# Mutations in a nanobody designed against KdpE

The nanobody covers a mostly helical surface of the KDP operon transcriptional regulatory protein KdpE from Acinetobacter, where nonpolar side chains lie among exposed glutamates. All structures are computer models, and every binding effect is a prediction drawn from them rather than a measurement.

Target sequence: MPEQNVSTSSMTNVLIIDDETQIRKFLDIALRAQGYKTLLAENGQKGLEILALHGADLVILDLGLPDLDGAEVLAELRVWSHVPVIVLSVRSREEEKVKLLDAGAQ

Starting nanobody: QVQLVESGGGLVQPGGSLRLSCAASRSLSDAVFAGWYRQAPGKERESVASHFKTLGLFYADSVKGRFTISRDNAKNTVYLQMNSLKPEDTAVYYCTTKRRGAPDASWGQGTQVTVSS

Predicted complex (target, then binder):
Amino acid sequence: MPEQNVSTSSMTNVLIIDDETQIRKFLDIALRAQGYKTLLAENGQKGLEILALHGADLVILDLGLPDLDGAEVLAELRVWSHVPVIVLSVRSREEEKVKLLDAGAQ
Amino acid sequence: QVQLVESGGGLVQPGGSLRLSCAASRSLSDAVFAGWYRQAPGKERESVASHFKTLGLFYADSVKGRFTISRDNAKNTVYLQMNSLKPEDTAVYYCTTKRRGAPDASWGQGTQVTVSS
Repeated sequence: MPEQNVSTSSMTNVLIIDDETQIRKFLDIALRAQGYKTLLAENGQKGLEILALHGADLVILDLGLPDLDGAEVLAELRVWSHVPVIVLSVRSREEEKVKLLDAGAQ
Repeated sequence: QVQLVESGGGLVQPGGSLRLSCAASRSLSDAVFAGWYRQAPGKERESVASHFKTLGLFYADSVKGRFTISRDNAKNTVYLQMNSLKPEDTAVYYCTTKRRGAPDASWGQGTQVTVSS
């Protein structure tokens, strides 16, 4: 089984869980331009699997997922992870994107 | 850490059944995730069935209604019951588990399933 030494990554790894392709692509491009590495999931189940298998330093979670209530995704990942989570809601989605980009100058 | 050993694979005719077993070297009672993945020649590894501690069971669309994941904590074993097997189910099947607090999931070495007439 071929394996890379994943412990050598120095970049902050951000998991994006959002079912809207345009939002995922926007966040992917914006975060990578700020020096982050991204992992992408189009639904809650895949997001939880990626987090369990690969981990992440930050999760951006959309509550409007097609397969699961976003709050249920958050509750499940909190059983086994303390990873910081930024929650996107319909009302504050645009504002959260702006905040993330401003903070990404970090 | 945890060692996982898959067994139960083999050659089977279309429409047949197999039950895969994944024996763990340590207790699975604190496992927060268990799953089965498969990799066919020339393809990427894909999720087949998953068991999340709180959310329950999930299956790939291609196997829904035909495959069932389960586990027996007393035997430290995760199972995959595979019914109505098709040639496209041919792959190496891998078991994985994630324990609370572990940095990485554990993986087995895989067991070959071949569905052919």

Numbering is sequential along each chain, with no antibody scheme applied. Initially, the nanobody's CDR2 lies against target Q45, L48, E49, L68 and E76, while CDR1, CDR3 and the framework together reach target E49, A52, L53, V79 and W80. All mutations are in the nanobody, and each mutant is compared with its parent, the best design up to that point.

## 1. L55Y

L55Y is predicted to weaken binding. In the parent, this CDR2 leucine rests against target E76 and hydrogen-bonds to it through the backbone. The mutant cannot be placed reliably on the target, so poor accommodation of the larger ring is only a possible explanation. Leucine stays.

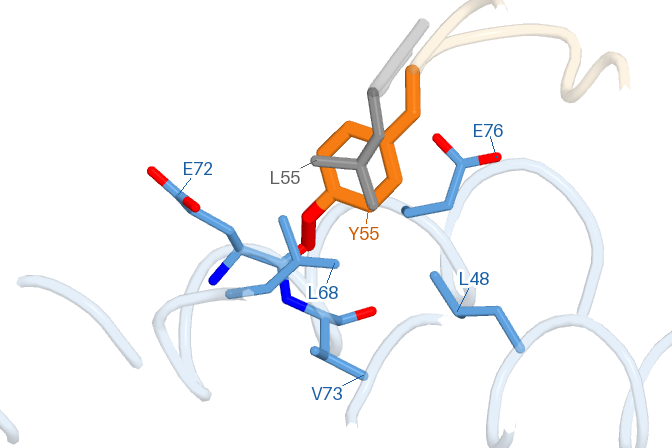
L55Y near target L48, L68 and E76, with the old side chain in gray, the new one in orange and target residues in blue. In every panel, a dashed line is a polar contact in that particular model; the description keeps to bonds found in a majority of the models.

## 2. F58T

Predicted binding is essentially unchanged by F58T. The CDR2 phenylalanine contacts target Q45 and L68, whereas the smaller threonine reaches only Q45. Nanobody F52 gains contact with target W80, which may offset the loss. The aromatic ring at 58 appears dispensable, but the mutation is not adopted here.

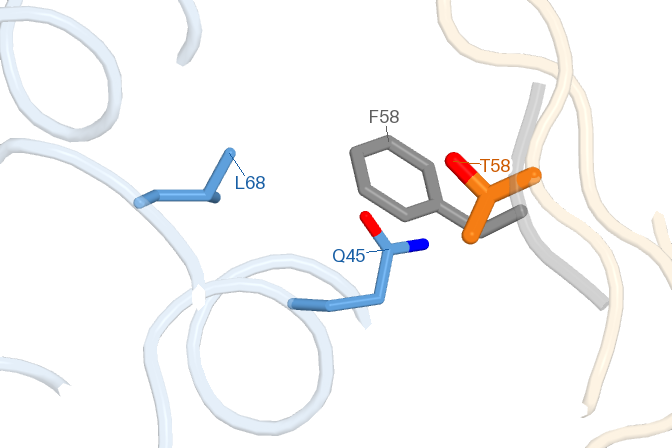
F58T beside target Q45 and L68.

## 3. S50I/L55Y/A105T

This triple mutant is predicted to weaken binding greatly. In the parent, S50 hydrogen-bonds to target E49, L55 engages target E76, and A105 in CDR3 lies on target L53. Isoleucine lacks the serine hydroxyl, and threonine adds bulk at a packed position. L55Y is already unfavorable alone, but without a dependable model of the complex the other two effects cannot be separated. All three are discarded.

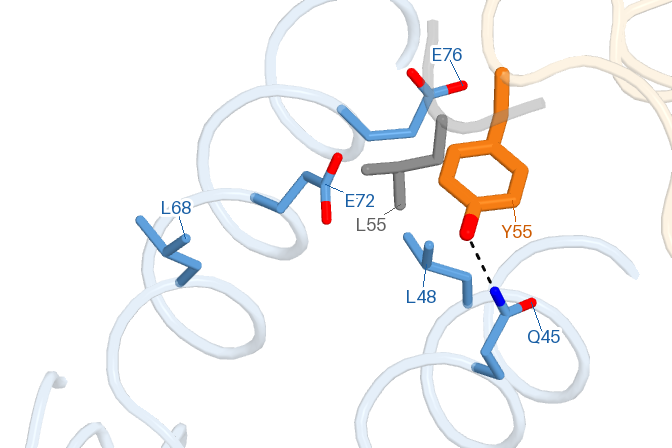
The L55Y mutation of this mutant, with target Q45, L48, L68, E72 and E76.

## 4. L55Q

L55Q is predicted to weaken binding sharply. Again no reliable arrangement emerges to compare with the leucine's contacts to target E76. Since both a polar amide and a bulky aromatic ring fare worse, the site probably prefers a medium-sized aliphatic side chain. The parent is retained.

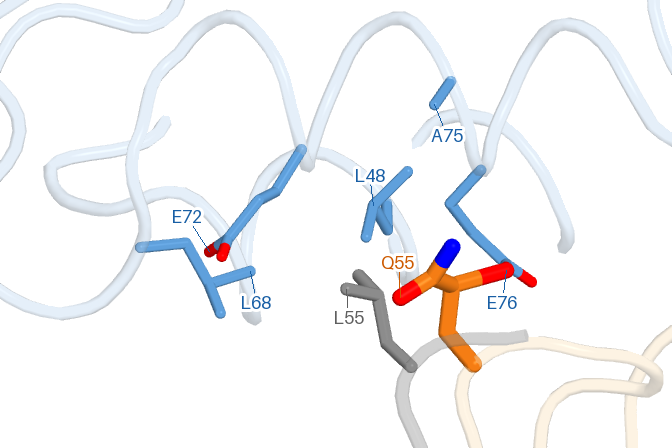
L55Q among target L48, L68, E72, A75 and E76.

## 5. K53I

K53I is predicted to strengthen binding. The CDR2 lysine contributes only a backbone hydrogen bond to target E76. Isoleucine preserves that bond and adds packing against target V79. Although a positive charge near a glutamate might look useful, the lysine forms no steady salt bridge, and a branched nonpolar group seems to use the position better. This mutant becomes the parent.

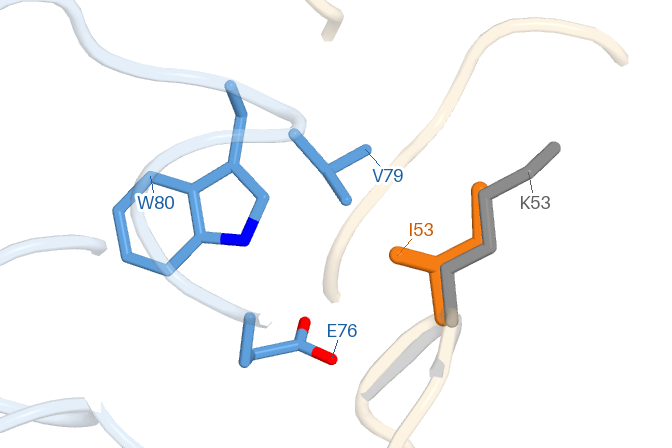
K53I next to target E76, V79 and W80.

## 6. F52Y

Adding a hydroxyl to this CDR2 ring with F52Y is predicted to strengthen binding. Phenylalanine contacts target L48, E49 and E76, while tyrosine contacts L48 and W80.

The surrounding interface also shifts. Nanobody G101 gains a backbone-to-backbone hydrogen bond with target W80, and nanobody L55 and Y37 now pack against target L48 and E49, respectively. Target E49 loses its hydrogen bonds to nanobody S47 and S50 and its contact with F33. The benefit may come from this overall resettling, since the hydroxyl has no evident partner. F52Y is carried forward.

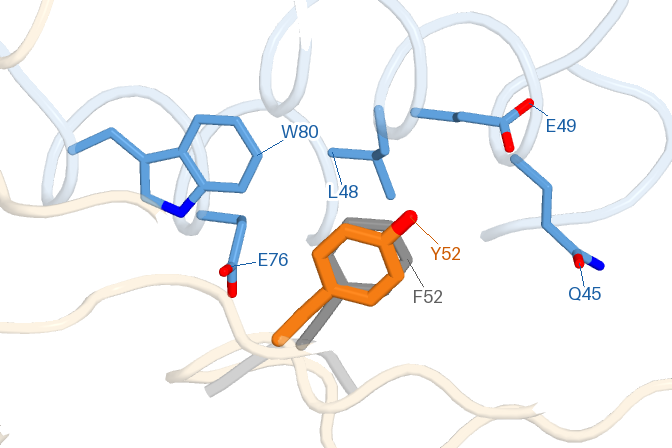
F52Y surrounded by target Q45, L48, E49, E76 and W80.

## 7. T54D/F58I/K98T

Together, T54D/F58I/K98T are predicted to weaken binding severely. Parent T54 hydrogen-bonds to target E76 through both backbone and side chain, and F58 covers target Q45 and L68. In CDR3, K98 bonds to the backbone of target L51 and A52 and lies against A52 and W80.

Aspartate would put a negative charge beside target E76, and threonine is probably too short to replace the lysine. Both explanations are tentative, because the mutant's placement is uncertain and neither mutation is tested alone. The parent stands.

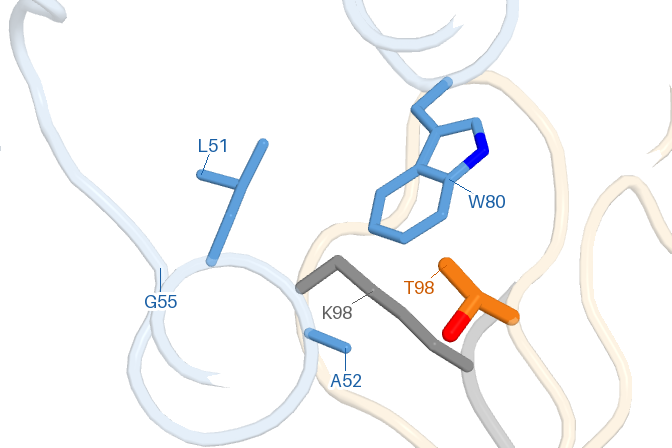
K98T with target L51, A52, G55 and W80.

## 8. Y52F/L57P/F58T

The Y52F/L57P/F58T mutant is predicted to weaken binding. F52 returns to target L48, E49 and E76, giving up W80, and nanobody S47 and S50 again bond to target E49. T58 adds a hydrogen bond to target Q45 but leaves L68. Packing is also lost between nanobody Y37, L55 and K98 and target E49, L48 and A52, respectively.

Neither residue at 57 makes lasting contact with the target, although proline could constrain the CDR2 backbone. The loss cannot be assigned to one mutation, and none is kept.

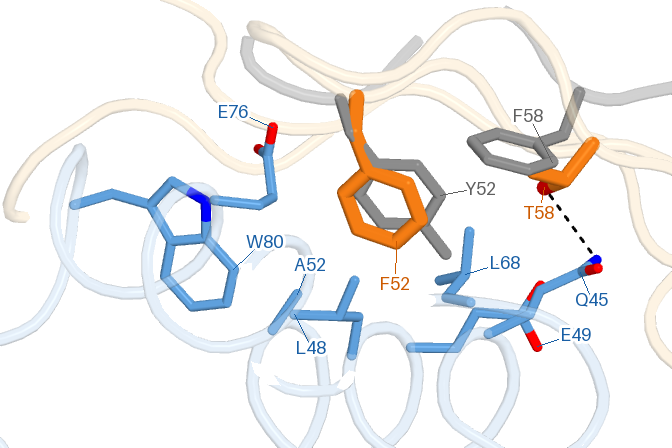
Y52F and F58T against target Q45, L48, E49, A52, L68, E76 and W80.

## 9. F33N/I53V/T54S

F33N/I53V/T54S is predicted to weaken binding substantially. Parent F33 in CDR1 covers target A52 and L53, while I53 and T54 hydrogen-bond to target E76. All three replacements remove nonpolar bulk, most drastically at 33. Reduced packing is a plausible cause, but the mutant yields no trustworthy complex in which to check it. The parent is unchanged.

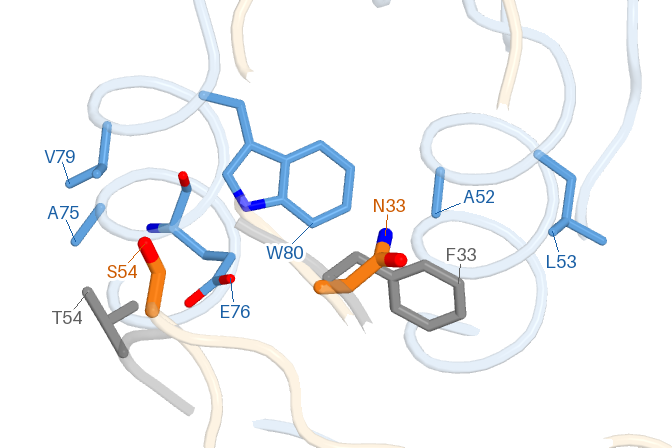
T54S and F33N, with the mutant overlaid on the parent's pose, near target A52, L53, E76 and W80.

## 10. Y52F/F58T/D104V

Y52F/F58T/D104V is predicted to strengthen binding. In CDR3, D104 only grazes target A52, L53 and H54, whereas valine packs against L53 and H54. F52 keeps the tyrosine's contacts with target L48 and W80 and extends to Q45, E49, A52 and E76. T58 trades contact with target L68 for a hydrogen bond to Q45.

Elsewhere, nanobody S47 and S50 bond to target E49 and Q45, respectively, and nanobody L55 shifts from target L48 to L68. Nanobody I53 loses its backbone bond to target E76, and Y37 its packing on target E49.

This mutant differs from mutant 8 only in having D104V instead of L57P. That suggests a benefit from nonpolar packing at 104, although omitting the proline may also matter. All three mutations enter the parent.

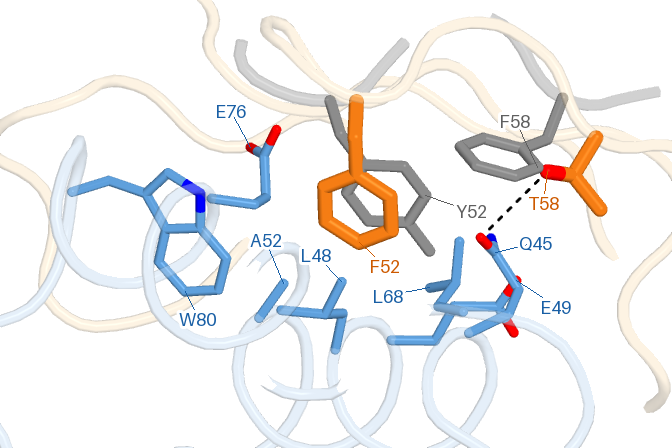
Y52F and F58T in this mutant, with target Q45, L48, E49, A52, L68, E76 and W80.

## 11. L28I

L28I has no appreciable effect on predicted binding. Neither isomer at this CDR1 position touches the target consistently, which fits the neutral result. Leucine remains.

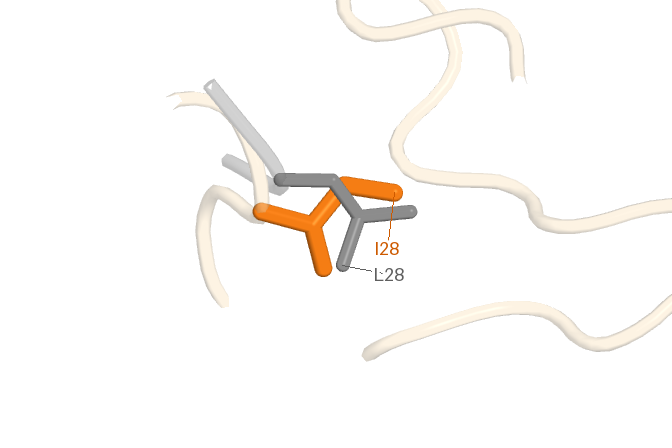
L28I, with no target residue close enough to be drawn.

## 12. S50D/I53V/T54N

Combining S50D/I53V/T54N is predicted to weaken binding considerably. D50 keeps the serine's hydrogen bond to target Q45 but presses a negative charge against target E49. The shorter V53 scarcely reaches target V79, and N54 retains only the backbone bond to target E76. Nanobody L55 also loses its backbone bond to target E76 and its contact with L68, and F52 loses target Q45. Charge repulsion and a looser CDR2 may both contribute. The mutant is set aside.

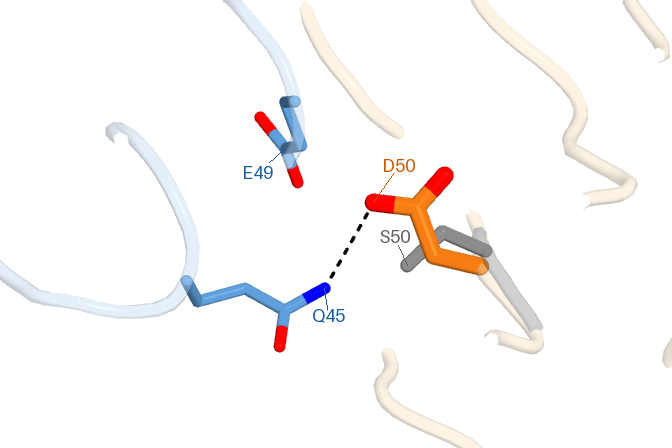
S50D beside target Q45 and E49.

## 13. P103R

With P103R, predicted binding stays about the same. The CDR3 proline has no stable target contact, and arginine merely brushes target H54, G55 and A56. Its charge finds no evident partner, and proline is kept.

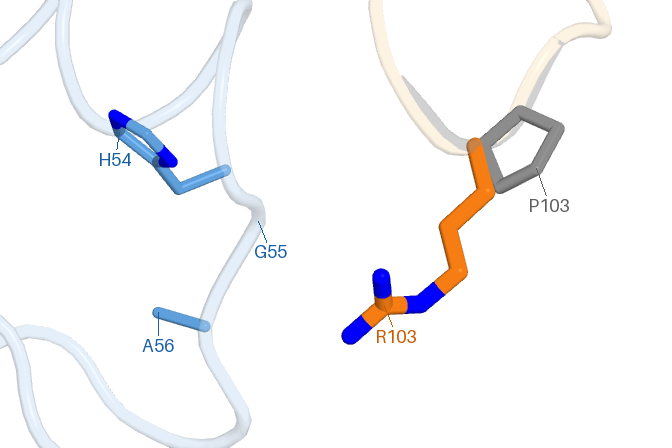
P103R near target H54, G55 and A56.

## 14. F52M

F52M is predicted to weaken binding markedly. Methionine retains target L48, E49 and E76 but loses Q45, A52 and W80. Nanobody S50 also loses its bond to target Q45, and L55 its contact with target L68. A flexible chain apparently fills this site less well than the broad ring of phenylalanine or tyrosine. F52 stays.

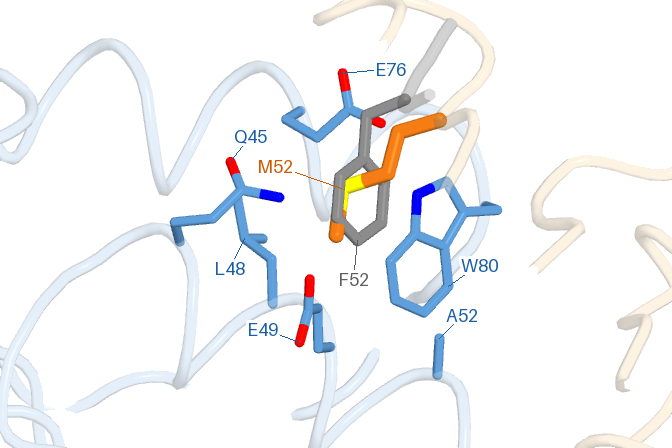
F52M among target Q45, L48, E49, A52, E76 and W80.

## 15. V104P

V104P is predicted to weaken binding by a wide margin. Proline still touches target L53 but no longer H54. Neighboring nanobody A105 loses both its packing on target L53 and its backbone bond to target A52, suggesting that proline distorts this stretch of CDR3. New contacts from nanobody F33 and S50 to target E49, and from R100 to target V79, do not appear to compensate. Valine is retained.

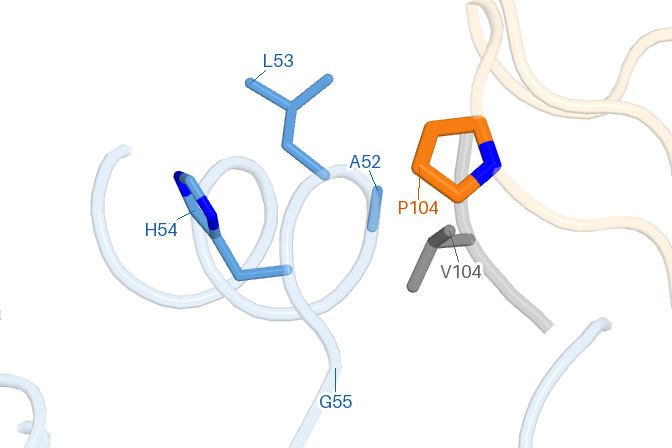
V104P with target A52, L53, H54 and G55.

## 16. A34M

A34M leaves predicted binding much as it is. Unlike neighboring nanobody F33, this CDR1 position makes no persistent target contact with either side chain. The mutation is not adopted.

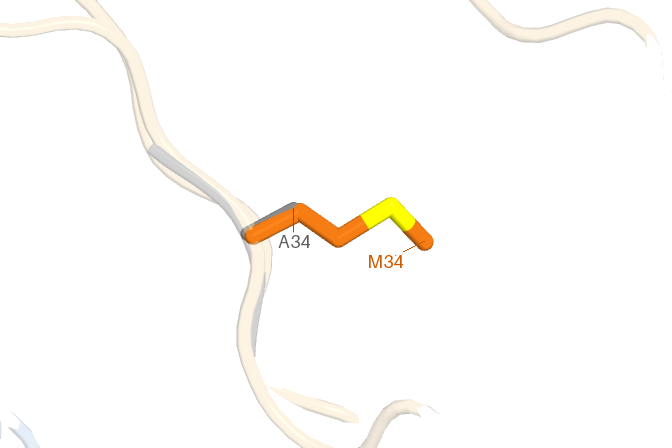
A34M, with no target residue near enough to show.

## The final design and the target's preferences

The best design is mutant 10, which differs from the start by K53I/F58T/D104V. Its interface is modelled with confidence, and it is predicted to bind much more strongly than the starting nanobody.

Final nanobody: QVQLVESGGGLVQPGGSLRLSCAASRSLSDAVFAGWYRQAPGKERESVASHFITLGLTYADSVKGRFTISRDNAKNTVYLQMNSLKPEDTAVYYCTTKRRGAPVASWGQGTQVTVSS

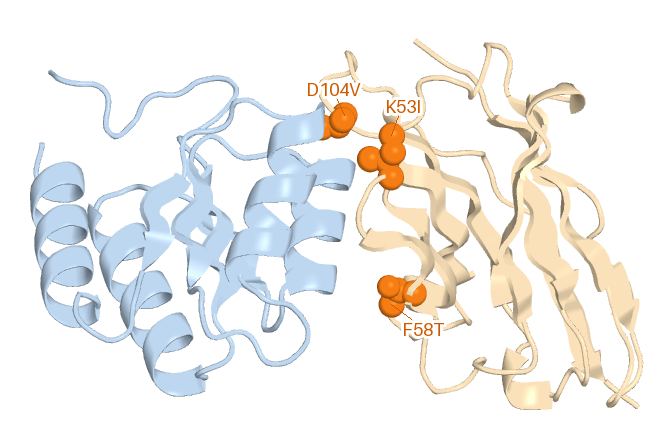
The whole final complex, with the target in pale blue, the nanobody in pale orange and the side chains that differ from the start as orange spheres.

The predictions favor an aromatic residue at nanobody position 52, where phenylalanine spans the site from target Q45 and L48 to E76 and W80. Around it they favor aliphatic side chains: isoleucine at 53 against target V79, leucine at 55 against target L68 and E76, and valine at 104 against target L53 and H54. Nanobody F33, K98, A105 and W107 complete the packing around target A52, L53 and W80.

The target's polar groups are met by uncharged hydroxyls: nanobody Y37 and S47 at E49, S50 and T58 at Q45, and T54 at E76, supported by the CDR2 backbone. The substitutions tried at nanobody positions 28, 34 and 103 make little predicted difference.

The predictions argue against methionine at nanobody position 52, tyrosine or glutamine at 55, and proline at 104. Less directly, because the evidence comes from combined mutations, they also disfavor acidic side chains facing target E49 or E76 and smaller residues at nanobody positions 33, 53 and 98.